# Side-chain chemistry at an antibody interface with a cyanobacterial HPt domain

A helical surface that mixes charged residues, amides, aromatic rings and glycines poses an awkward chemical problem. A binder has to follow its uneven contour while compensating each polar group that it removes from water. Here the surface belongs to an HPt domain-containing protein from Cyanophyceae, and the binder is an antibody Fv. All structures and effects on binding are a prediction model's estimates, presumably reasonable but never measured.

Target sequence: MSSNIPINLEYLNQISDGDEEFELELLNLFIEDAKQHLAVAEAAIKTQDFKTLEREAHHIKGSSGNVGAQTMQTVAYALEQQSLKQSLEEVPEKIESLKSYLQEIEVFVANR

Starting design: VH: QVQLQQSGTELKKPGASVKISCKATGYTLTFQAMEWIKQRPGHGLEWIGEIFLGLGFTNYNENFKGKATFTANTSSNTVYMQLSSLTSEDSAVYYCARSFFPHYFDYWGQGTLVTVSA VL: DIVMTQSQKFMSTSVGDRVSVTCKASQNLFNELAWYQEKPGQSPKTLIYSVTNRASGVPDRFTGSASGTDFTLTITNVQSEDLAEYFCQQATSLPYTFGGGTKLEIK

The predicted pose of the binder on its target:
């Protein structure tokens, strides 16, 4: 049975030195942080605030790497690049993908 | 414990190139960016760029595009920066550093001195 | 690019004193500012991240604060081991940029 969450659990286990309780703490911190930054990014679409969108995408890109969220990191990087080009092309879809991945992680943490 | 070990001092002539290594121990170079920083006396610190090894993404400071190139060898847990077409302006100490949450550099290599002289 | 300015390049102080190193950003950083310490002969070491958070192992005599785009690293009860150059760094947007540094000398 394959994992459905967008987290490299092997990487997360490595950086937590196998401490499962610490892994959950890192994931909870990431979830809370990412939710706040995603909300700001979503609002920035409505005003075409590319500077804010770039800043938020940059932040999520970094924080995703810290917990092994490779898929989210890839999407956040693409979002950052689109924001630098001042383009909304596929931006709403990218934000929805990030929200969906984050929801999957929330469910994973809750069912522990 | 996390450590970043850089290659040693380089003495080069103008027009040559140099390749600096940064070997990580204590974690696997996959998703966290490795940053490269230039420190020249009187010019402070200057960010060169970053590489995300697992996905191969790179971001270069515009001032270093064409000058610096990042590569990696994942089996040896090592990143490299090559500087091309060296001039005296490239004489500096070069650091690798690991990016961490949110985007500060939590571990730094010991630095690599590059001297370019005729 | 975001410009980071450390207007004082040198500061001199004595053991036990209180000193403040300042850094000004050309625009809002949204709390993504770090402070680094570079002691003679050593590589930089992280002191503060996100304006106010001390990195692991950093004594509580190091504190960070901000007022708008003006950022301050405060060192209380200065020790002889605090002889170093201090840099601010913004992490808000690429390219990452640093202040020019402030060298702290201990008499």
């Amino acid at each position: 049975m394959s994992s459905n969450i967008p987290i490299n659990l092997e990487y997360l286990n490595q950086i937590s030195d196998g401490d499962e309780e610490f892994e959950l703490e890192l994931l909870n911190l990431f979830i809370e942080d990412a939710k706040q930054h995603l909300a700001v990014a979503e609002a920035a679409i409505k005003t075409q605030d590319f500077k804010t969108l770039e800043r938020e995408a940059h932040h999520i890109k970094g924080s995703s790497g810290n917990v092994g969220a490779q898929t989210m990191q890839t999407v956040a990087y693409a979002l950052e690049q689109q924001s630098l080009k001042q383009s909304l092309e596929e931006v709403p879809e990218k934000i929805e993908s990030l929200k969906s991945y984050l929801q999957e992680i929330e469910v994973f943490v809750a069912n522990r | 414990q996390v450590q970043l070990q850089q290659s040693g001092t380089e003495l080069k002539k103008p027009g040559a190139s140099v390749k600096i290594s940064c070997k990580a121990t204590g974690y696997t170079l996959t998703f966290q960016a490795m940053e490269w920083i230039k420190q020249r006396p009187g010019h402070g610190l200057e960010w060169i760029g970053e590489i995300f090894l697992g996905l191969g993404f790179t971001n270069y400071n515009e001032n270093f595009k064409g000058k610096a190139t990042f590569t990696a060898n994942t089996s040896s847990n090592t990143v490299y920066m090559q500087l091309s077409s060296l001039t005296s302006e490239d004489s500096a100490v070069y650091y690798c550093a690991r990016s961490f949450f949110p985007h500060y550099f939590d571990y730094w290599g010991q630095g690599t001195l590059v001297t370019v002289s005729a | 690019d975001i410009v980071m300015t450390q207007s004082q390049k040198f500061m001199s102080t004595s053991v036990g004193d209180r000193v403040s190193v300042t850094c000004k950003a050309s625009q809002n950083l949204f709390n993504e500012l770090a402070w680094y310490q570079e002691k003679p002969g050593q590589s930089p070491k992280t002191l503060i991240y996100s304006v106010t958070n001390r990195a692991s192992g950093v004594p509580d005599r190091f504190t960070g604060s901000a007022s708008g785009t003006d950022f301050t690293l405060t060192i209380t009860n200065v020790q002889s081991e605090d002889l170093a150059e201090y840099f601010c760094q913004q992490a808000t947007s690429l390219p990452y940029t640093f202040g020019g540094g402030t060298k702290l000398e201990i008499k």

Numbering is sequential along each chain and follows no antibody convention. Each design is made from the running best and compared with it.

## CDR-H1, CDR-H3 and the histidine pair

The first design changes heavy-chain F to S at position 31 and light-chain Y to F at position 96. Predicted binding is greatly reduced. Originally, heavy-chain F31 lies against target N8, Y11, G65, G68 and Q70, while light-chain Y96 hydrogen-bonds to target H58. The mutations remove a broad ring and a hydroxyl, but the variant cannot be placed reliably, so neither loss can be singled out.

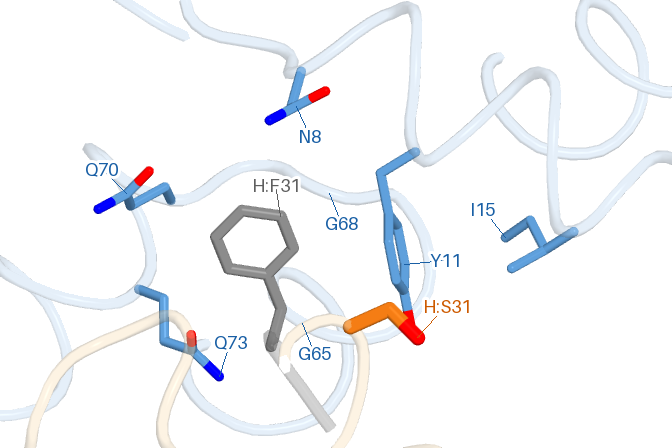
Heavy-chain F to S at position 31, laid onto the earlier pose near target Y11, G65 and Q70, with the old side chain gray, the new one orange and target residues blue. The close-ups each come from a single predicted structure, whose polar contacts are dashed; the text goes by what most predictions agree on, which may be fewer bonds.

Two heavy-chain mutations, T to Y at position 28 and P to V at position 102, are together predicted to impair binding. The original threonine hydrogen-bonds to target Q14, and the proline rests on target H59. A small polar contact or the proline's restraint of the loop may be missed, although the model leaves the new arrangement uncertain.

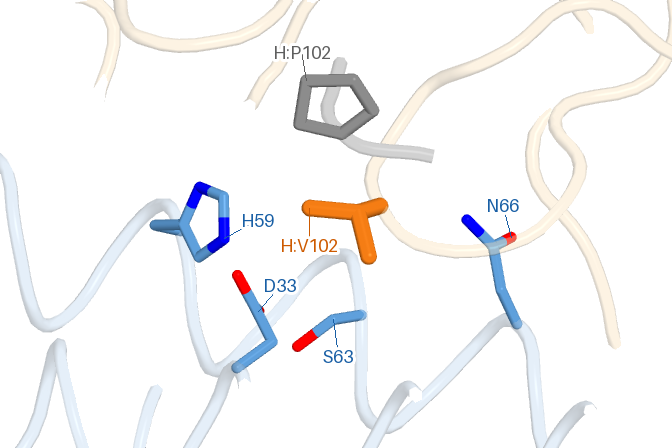
Heavy-chain P to V at position 102, with target D33, H59, S63 and N66.

With heavy-chain F to M at position 101 and light-chain Y to G at position 96, the Fv is much less likely to bind, by the model. A flexible chain replaces the ring covering target D33, S63 and N66, and glycine offers target H58 no side chain. No dependable pose emerges to test these explanations, and the starting design remains the running best.

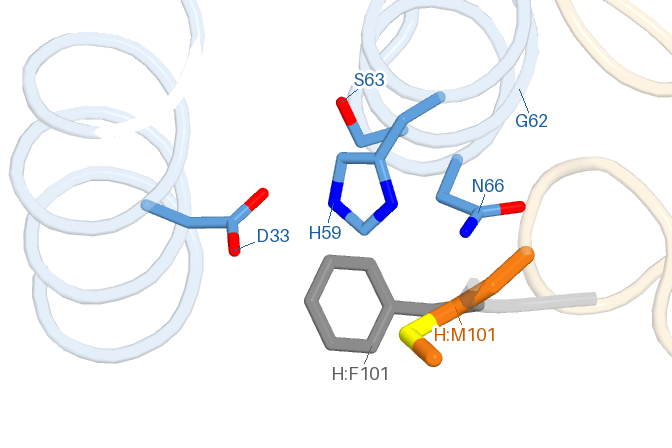
Heavy-chain F to M at position 101, laid onto the earlier pose beside target D33, S63 and N66.

## CDR-H2 and CDR-L3 along the central helix

Heavy-chain F to Y at position 52 is next paired with light-chain T to F at position 92. Predicted binding is greatly improved, and both are carried forward. The ring at 52 keeps target K61 and exchanges Q73 for G62, where the absence of a side chain allows a close approach. Light-chain F92 offers target R55 a broader face than threonine does. Nearby, heavy-chain E50 trades its salt bridge with target K61 for a hydrogen bond to H58, while heavy-chain N59 bonds to that lysine. Either mutation could supply the gain.

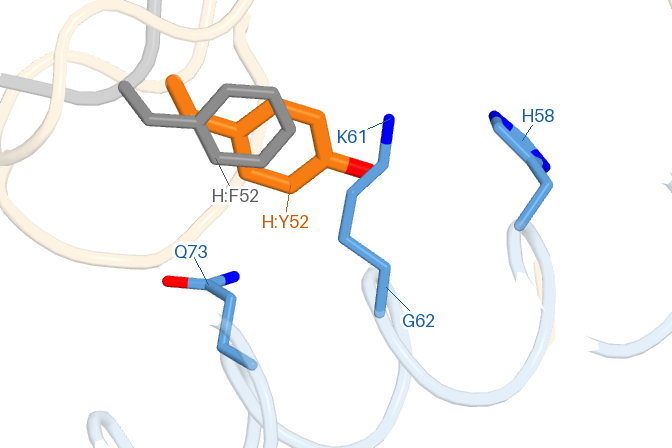
Heavy-chain F to Y at position 52, with target H58, K61, G62 and Q73.

Changing heavy-chain F to V at position 57 and light-chain L to S at position 94 is predicted to destabilize the complex. The smaller residues retain their respective target partners, Y77 and H58, and CDR-H3 even gains contacts. Less buried surface is a possible cause, but the contacts themselves do not explain the decline.

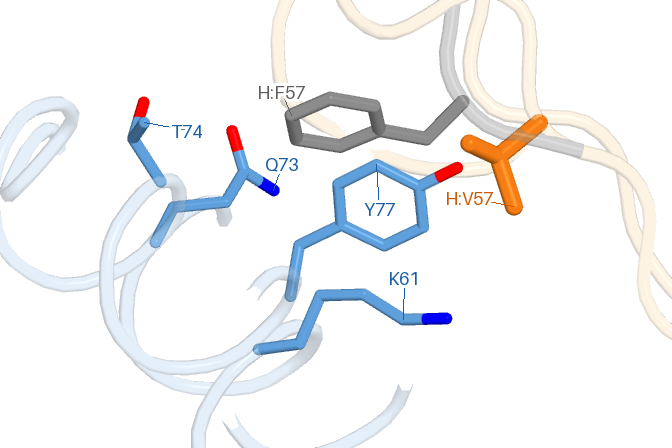
Heavy-chain F to V at position 57, near target K61, T74 and Y77.

Heavy-chain Y to L at position 52, combined with light-chain S to T at position 93, sharply reduces predicted binding. Leucine leaves target K61 and G62 and only grazes Q73, and heavy-chain N59 loses its bond to the lysine. The light-chain mutation gives up only marginal contact with target K51 and R55, which makes the missing ring the likelier cause.

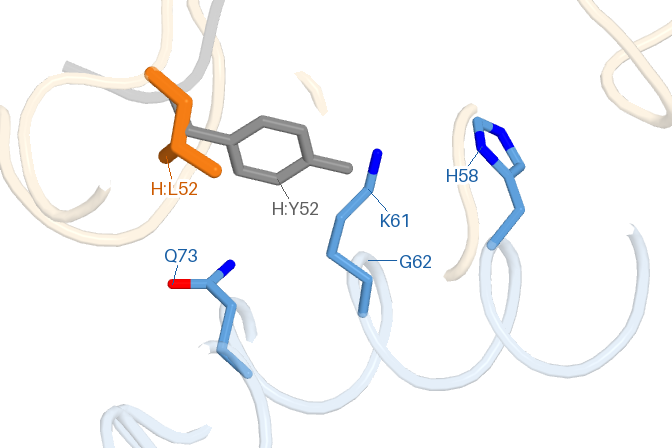
Heavy-chain Y to L at position 52, with target K61, G62 and Q73.

## Around the target's glycines

The next design changes heavy-chain F to Y at position 31 and H to G at position 103. It is predicted to impair binding severely. The pose shifts, with the tyrosine meeting target Y11, Q14 and I15 and leaving G65, G68 and Q70. Its new hydrogen bond to Q14 accompanies the loss of heavy-chain T28's backbone bond there, and glycine abandons target H59. The added hydroxyl may fit the original site poorly, though the loss of histidine could also drive the movement.

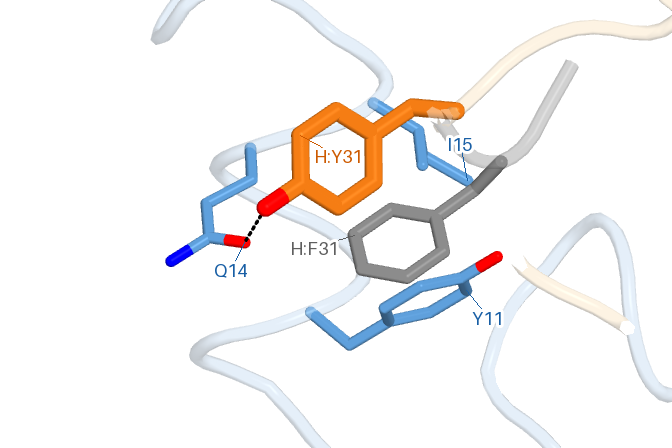
Heavy-chain F to Y at position 31, with the old binder laid onto the new pose near target Y11, Q14 and I15.

Three mutations follow together: heavy-chain F to S at position 57 and H to F at position 103, and light-chain S to D at position 93. They are predicted to improve binding, and this design becomes the running best. Serine keeps contact with target Y77 and adds a hydrogen bond to K61. Phenylalanine extends the histidine's contact with target H59 across G62 and S63, while aspartate settles against the oppositely charged target R55. Each is a plausible contributor.

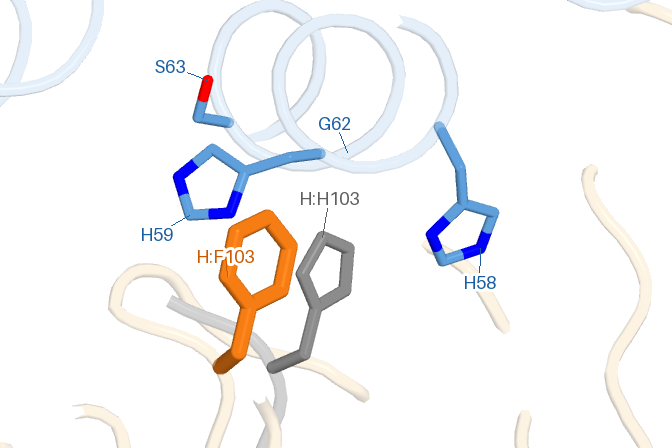
Heavy-chain H to F at position 103, with target H58, H59, G62 and S63.

A design with heavy-chain F to D at position 31, heavy-chain Y to G at position 52 and light-chain D to E at position 93 is far less likely to bind, by the model. In a shifted pose, the new aspartate retains only target Y11, and glycine has no stable partner. Glutamate does form a salt bridge with target R55, but this apparently cannot offset the removal of two rings.

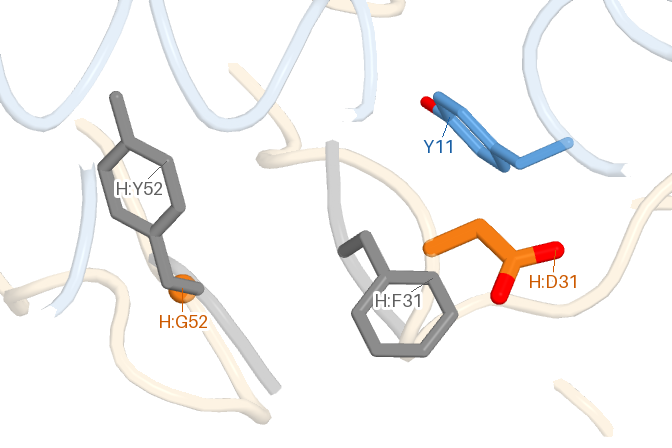
Heavy-chain F to D at position 31 and Y to G at position 52, with the old binder laid onto the new pose near target Y11.

## The neighborhood of target H58 and K61

Heavy-chain Y to F at position 27 and L to Y at position 55 come with light-chain Y to Q at position 96. Predicted binding falls steeply. The new tyrosine hydrogen-bonds to target Q73 but loses leucine's contact with K61, and heavy-chain Y52 leaves target G62. The other two mutations remove only glancing contacts, although heavy-chain T28 also loses its backbone bond to target Q14. Disturbed neighbors may therefore outweigh the added bond.

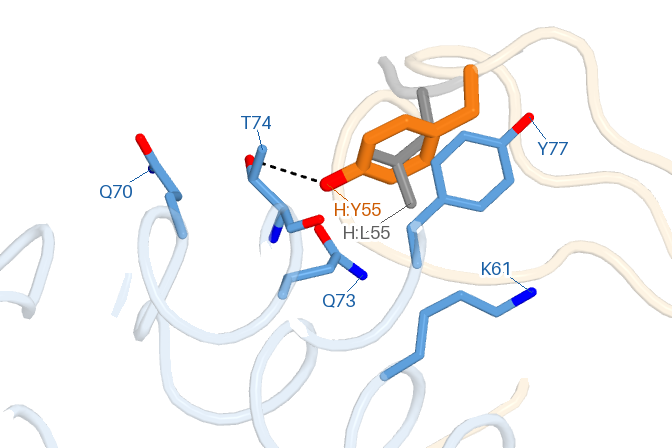
Heavy-chain L to Y at position 55, near target K61, Q73 and Y77.

Heavy-chain E to R at position 50 and N to H at position 59, with light-chain F to Y at position 92, are predicted to destabilize the complex strongly. Arginine still hydrogen-bonds to target H58, which the new histidine also touches, but it puts positive charge near target K61, where repulsion is plausible. The tyrosine also makes scant contact with target R55, against which phenylalanine sits closely.

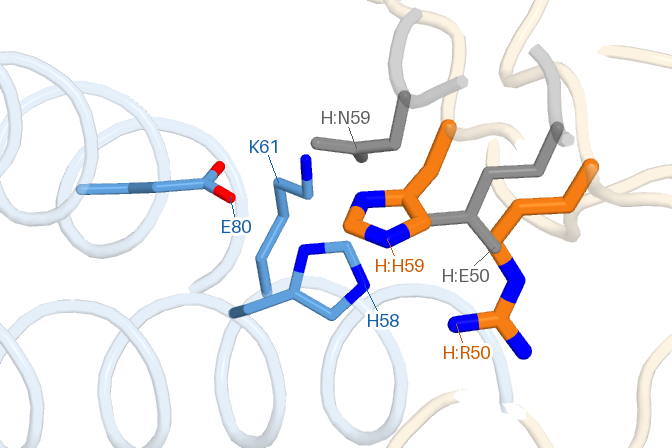
Heavy-chain E to R at position 50 and N to H at position 59, with target H58, K61 and E80.

## From target Y11 and Q14 to the central helix

Changing heavy-chain Q to L at position 32 and F to H at position 101 leaves predicted binding essentially unchanged, and neither is kept. Leucine exchanges glutamine's hydrogen bonds to target Y11 and N66 for contact with G65. Histidine loses target L29, F30 and D33 but preserves contact with S63 and the backbone bond to N66. The lost interactions may be modest or compensated, since heavy-chain F100 now meets target N66.

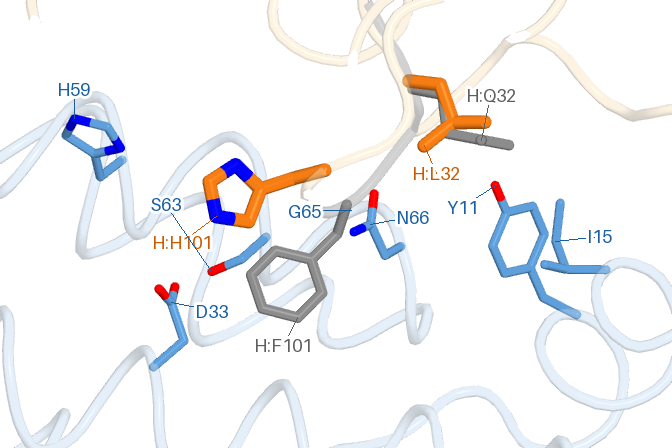
Heavy-chain Q to L at position 32 and F to H at position 101, near target Y11, S63, G65 and N66.

Heavy-chain T to R at position 28 and E to N at position 50 make the Fv much less likely to bind, by the model. Their respective hydrogen bonds, from the backbone to target Q14 and from the side chain to target H58, dwindle to faint contacts. Little else changes, suggesting that at least one of these polar anchors matters.

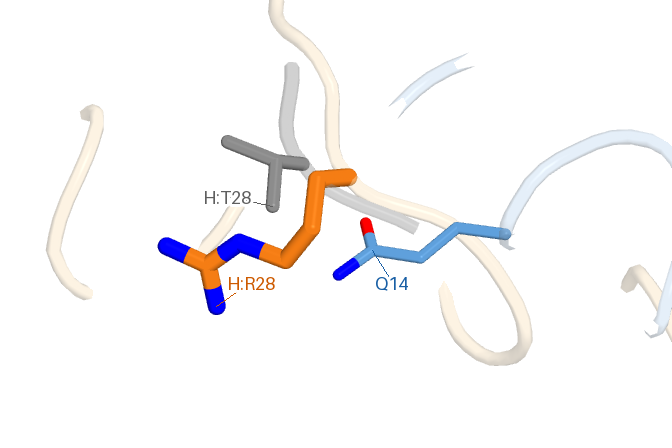
Heavy-chain T to R at position 28, beside target Q14.

With heavy-chain Y to F at position 52, heavy-chain F to L at position 103 and light-chain Y to I at position 96, predicted binding is about the same, and the running best stands. Phenylalanine still covers target K61 and G62, suggesting that the ring at 52 matters more than its hydroxyl. Leucine lies against target H58 and H59. Isoleucine gives up a contact with H58 that is already marginal in this background.

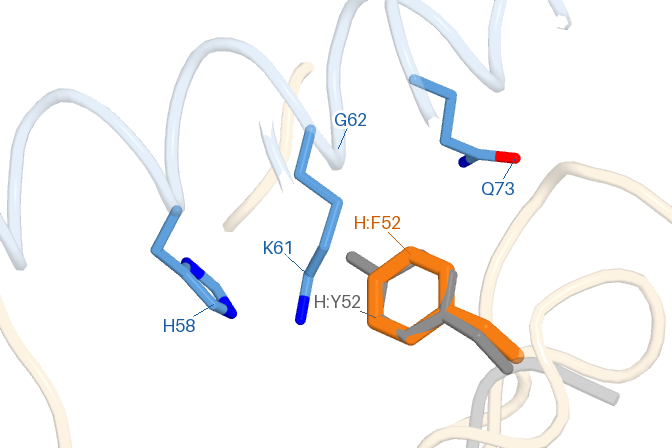
Heavy-chain Y to F at position 52, with target H58, K61, G62 and Q73.

Heavy-chain T to D at position 28 accompanies light-chain F to G at position 30 and N to S at position 53. The model predicts no appreciable change in binding, and none is retained. Neither light-chain position has a consistent target partner before or after. The backbone bond from position 28 moves from target Q14 to Y11, so aspartate may preserve an anchor that arginine does not.

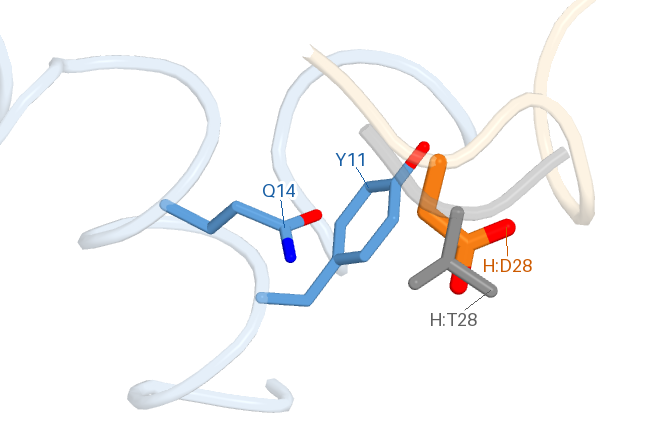
Heavy-chain T to D at position 28, with target Y11 and Q14.

## The heavy-chain loops at target N66 and Q73

Heavy-chain Q to F at position 32 and S to Y at position 99 are predicted to stabilize the complex, and both enter the running best. Phenylalanine forgoes glutamine's hydrogen bonds but still lies against target Y11 and N66, and it adds the nonpolar I15. Leucine at this position makes none of these contacts, so the ring may fit better. Position 99 gains a hydrogen bond to target N66 through its backbone, not its new hydroxyl. CDR-H3 contacts also rearrange, and the benefit cannot be assigned to one mutation.

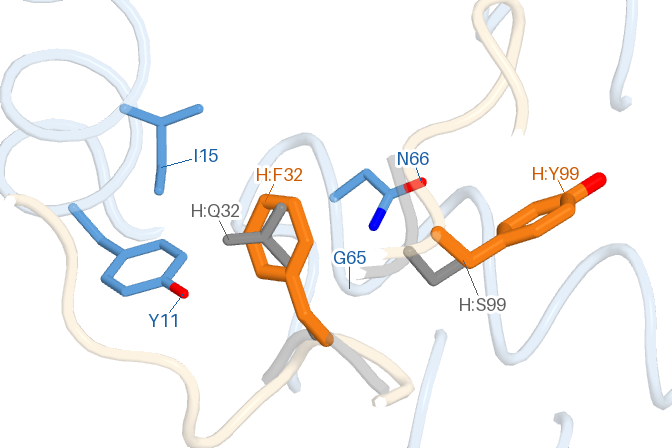
Heavy-chain Q to F at position 32 and S to Y at position 99, with target Y11, I15, G65 and N66.

Heavy-chain G to N at position 54 is combined with light-chain L to V at position 29 and A to L at position 91. Predicted binding is reduced. Asparagine gains a hydrogen bond to target Q73, while neither light-chain position steadily engages the target in either form. The cost may be indirect, because heavy-chain T28 loses its backbone bonds to target Y11 and Q14, and heavy-chain Y27 leaves target I15.

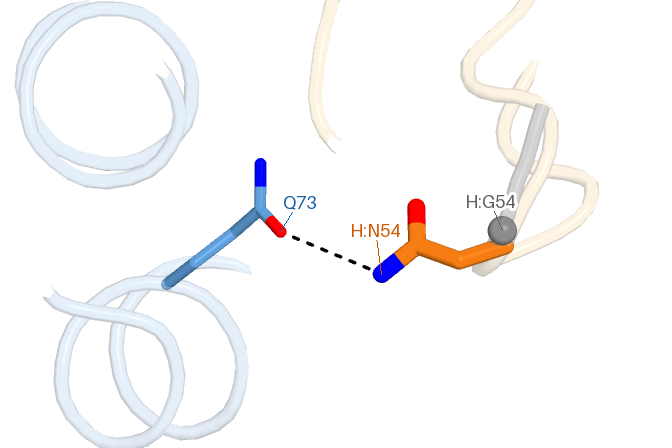
Heavy-chain G to N at position 54, beside target Q73.

## The interface as a whole

The best design overall carries heavy-chain F32, Y52, S57, Y99 and F103 with light-chain F92 and D93, and its predicted binding is greatly improved over the start. Its interface is modelled with confidence.

Final sequence: VH: QVQLQQSGTELKKPGASVKISCKATGYTLTFFAMEWIKQRPGHGLEWIGEIYLGLGSTNYNENFKGKATFTANTSSNTVYMQLSSLTSEDSAVYYCARYFFPFYFDYWGQGTLVTVSA VL: DIVMTQSQKFMSTSVGDRVSVTCKASQNLFNELAWYQEKPGQSPKTLIYSVTNRASGVPDRFTGSASGTDFTLTITNVQSEDLAEYFCQQAFDLPYTFGGGTKLEIK

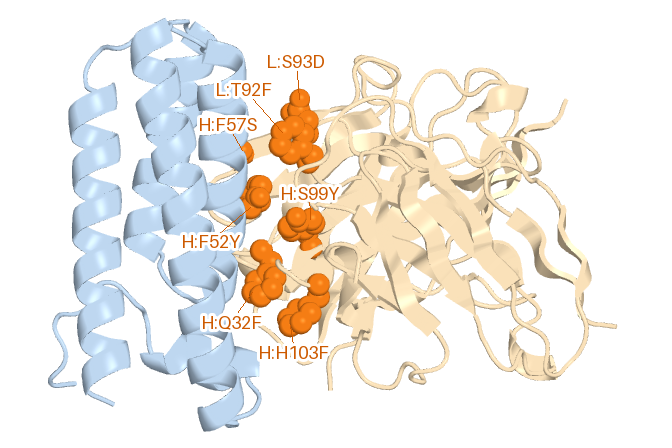
The whole final complex, with the target pale blue, the binder pale orange and side chains that differ from the start as orange spheres.

The predictions favor aromatic rings laid across the target's helices. On the heavy chain, these are F31 against target Y11, G65 and Q70, F32 against Y11, I15 and N66, and tyrosine or phenylalanine at 52 over K61 and G62. A largely hydrophobic CDR-H3 makes backbone bonds to target N66, while its side-chain contacts appear adaptable: heavy-chain F103 ends up against target F22 and L26.

Around these rings, the favored heavy chain keeps a short polar residue at 28 with its backbone bonded to target Y11 or Q14, glutamate at 50 for target H58, and leucine at 55 and serine at 57 beside target K61 and Y77. On the light chain, F92 and D93 meet target R55, the aspartate also forms a salt bridge with K51, and L94 covers target H58. Light-chain E32 remains close to target D33, a possible repulsion that no design tests.

The predictions argue against replacing heavy-chain F31, even with tyrosine, removing the ring at 52, placing bulky residues at 28, or giving up the negative charge at 50. These cautions are inferences from mutations made in combination. Across the designs, a new hydrogen bond or salt bridge does not appear to rescue predicted binding when established ring contacts or CDR-H1 backbone bonds are lost with it.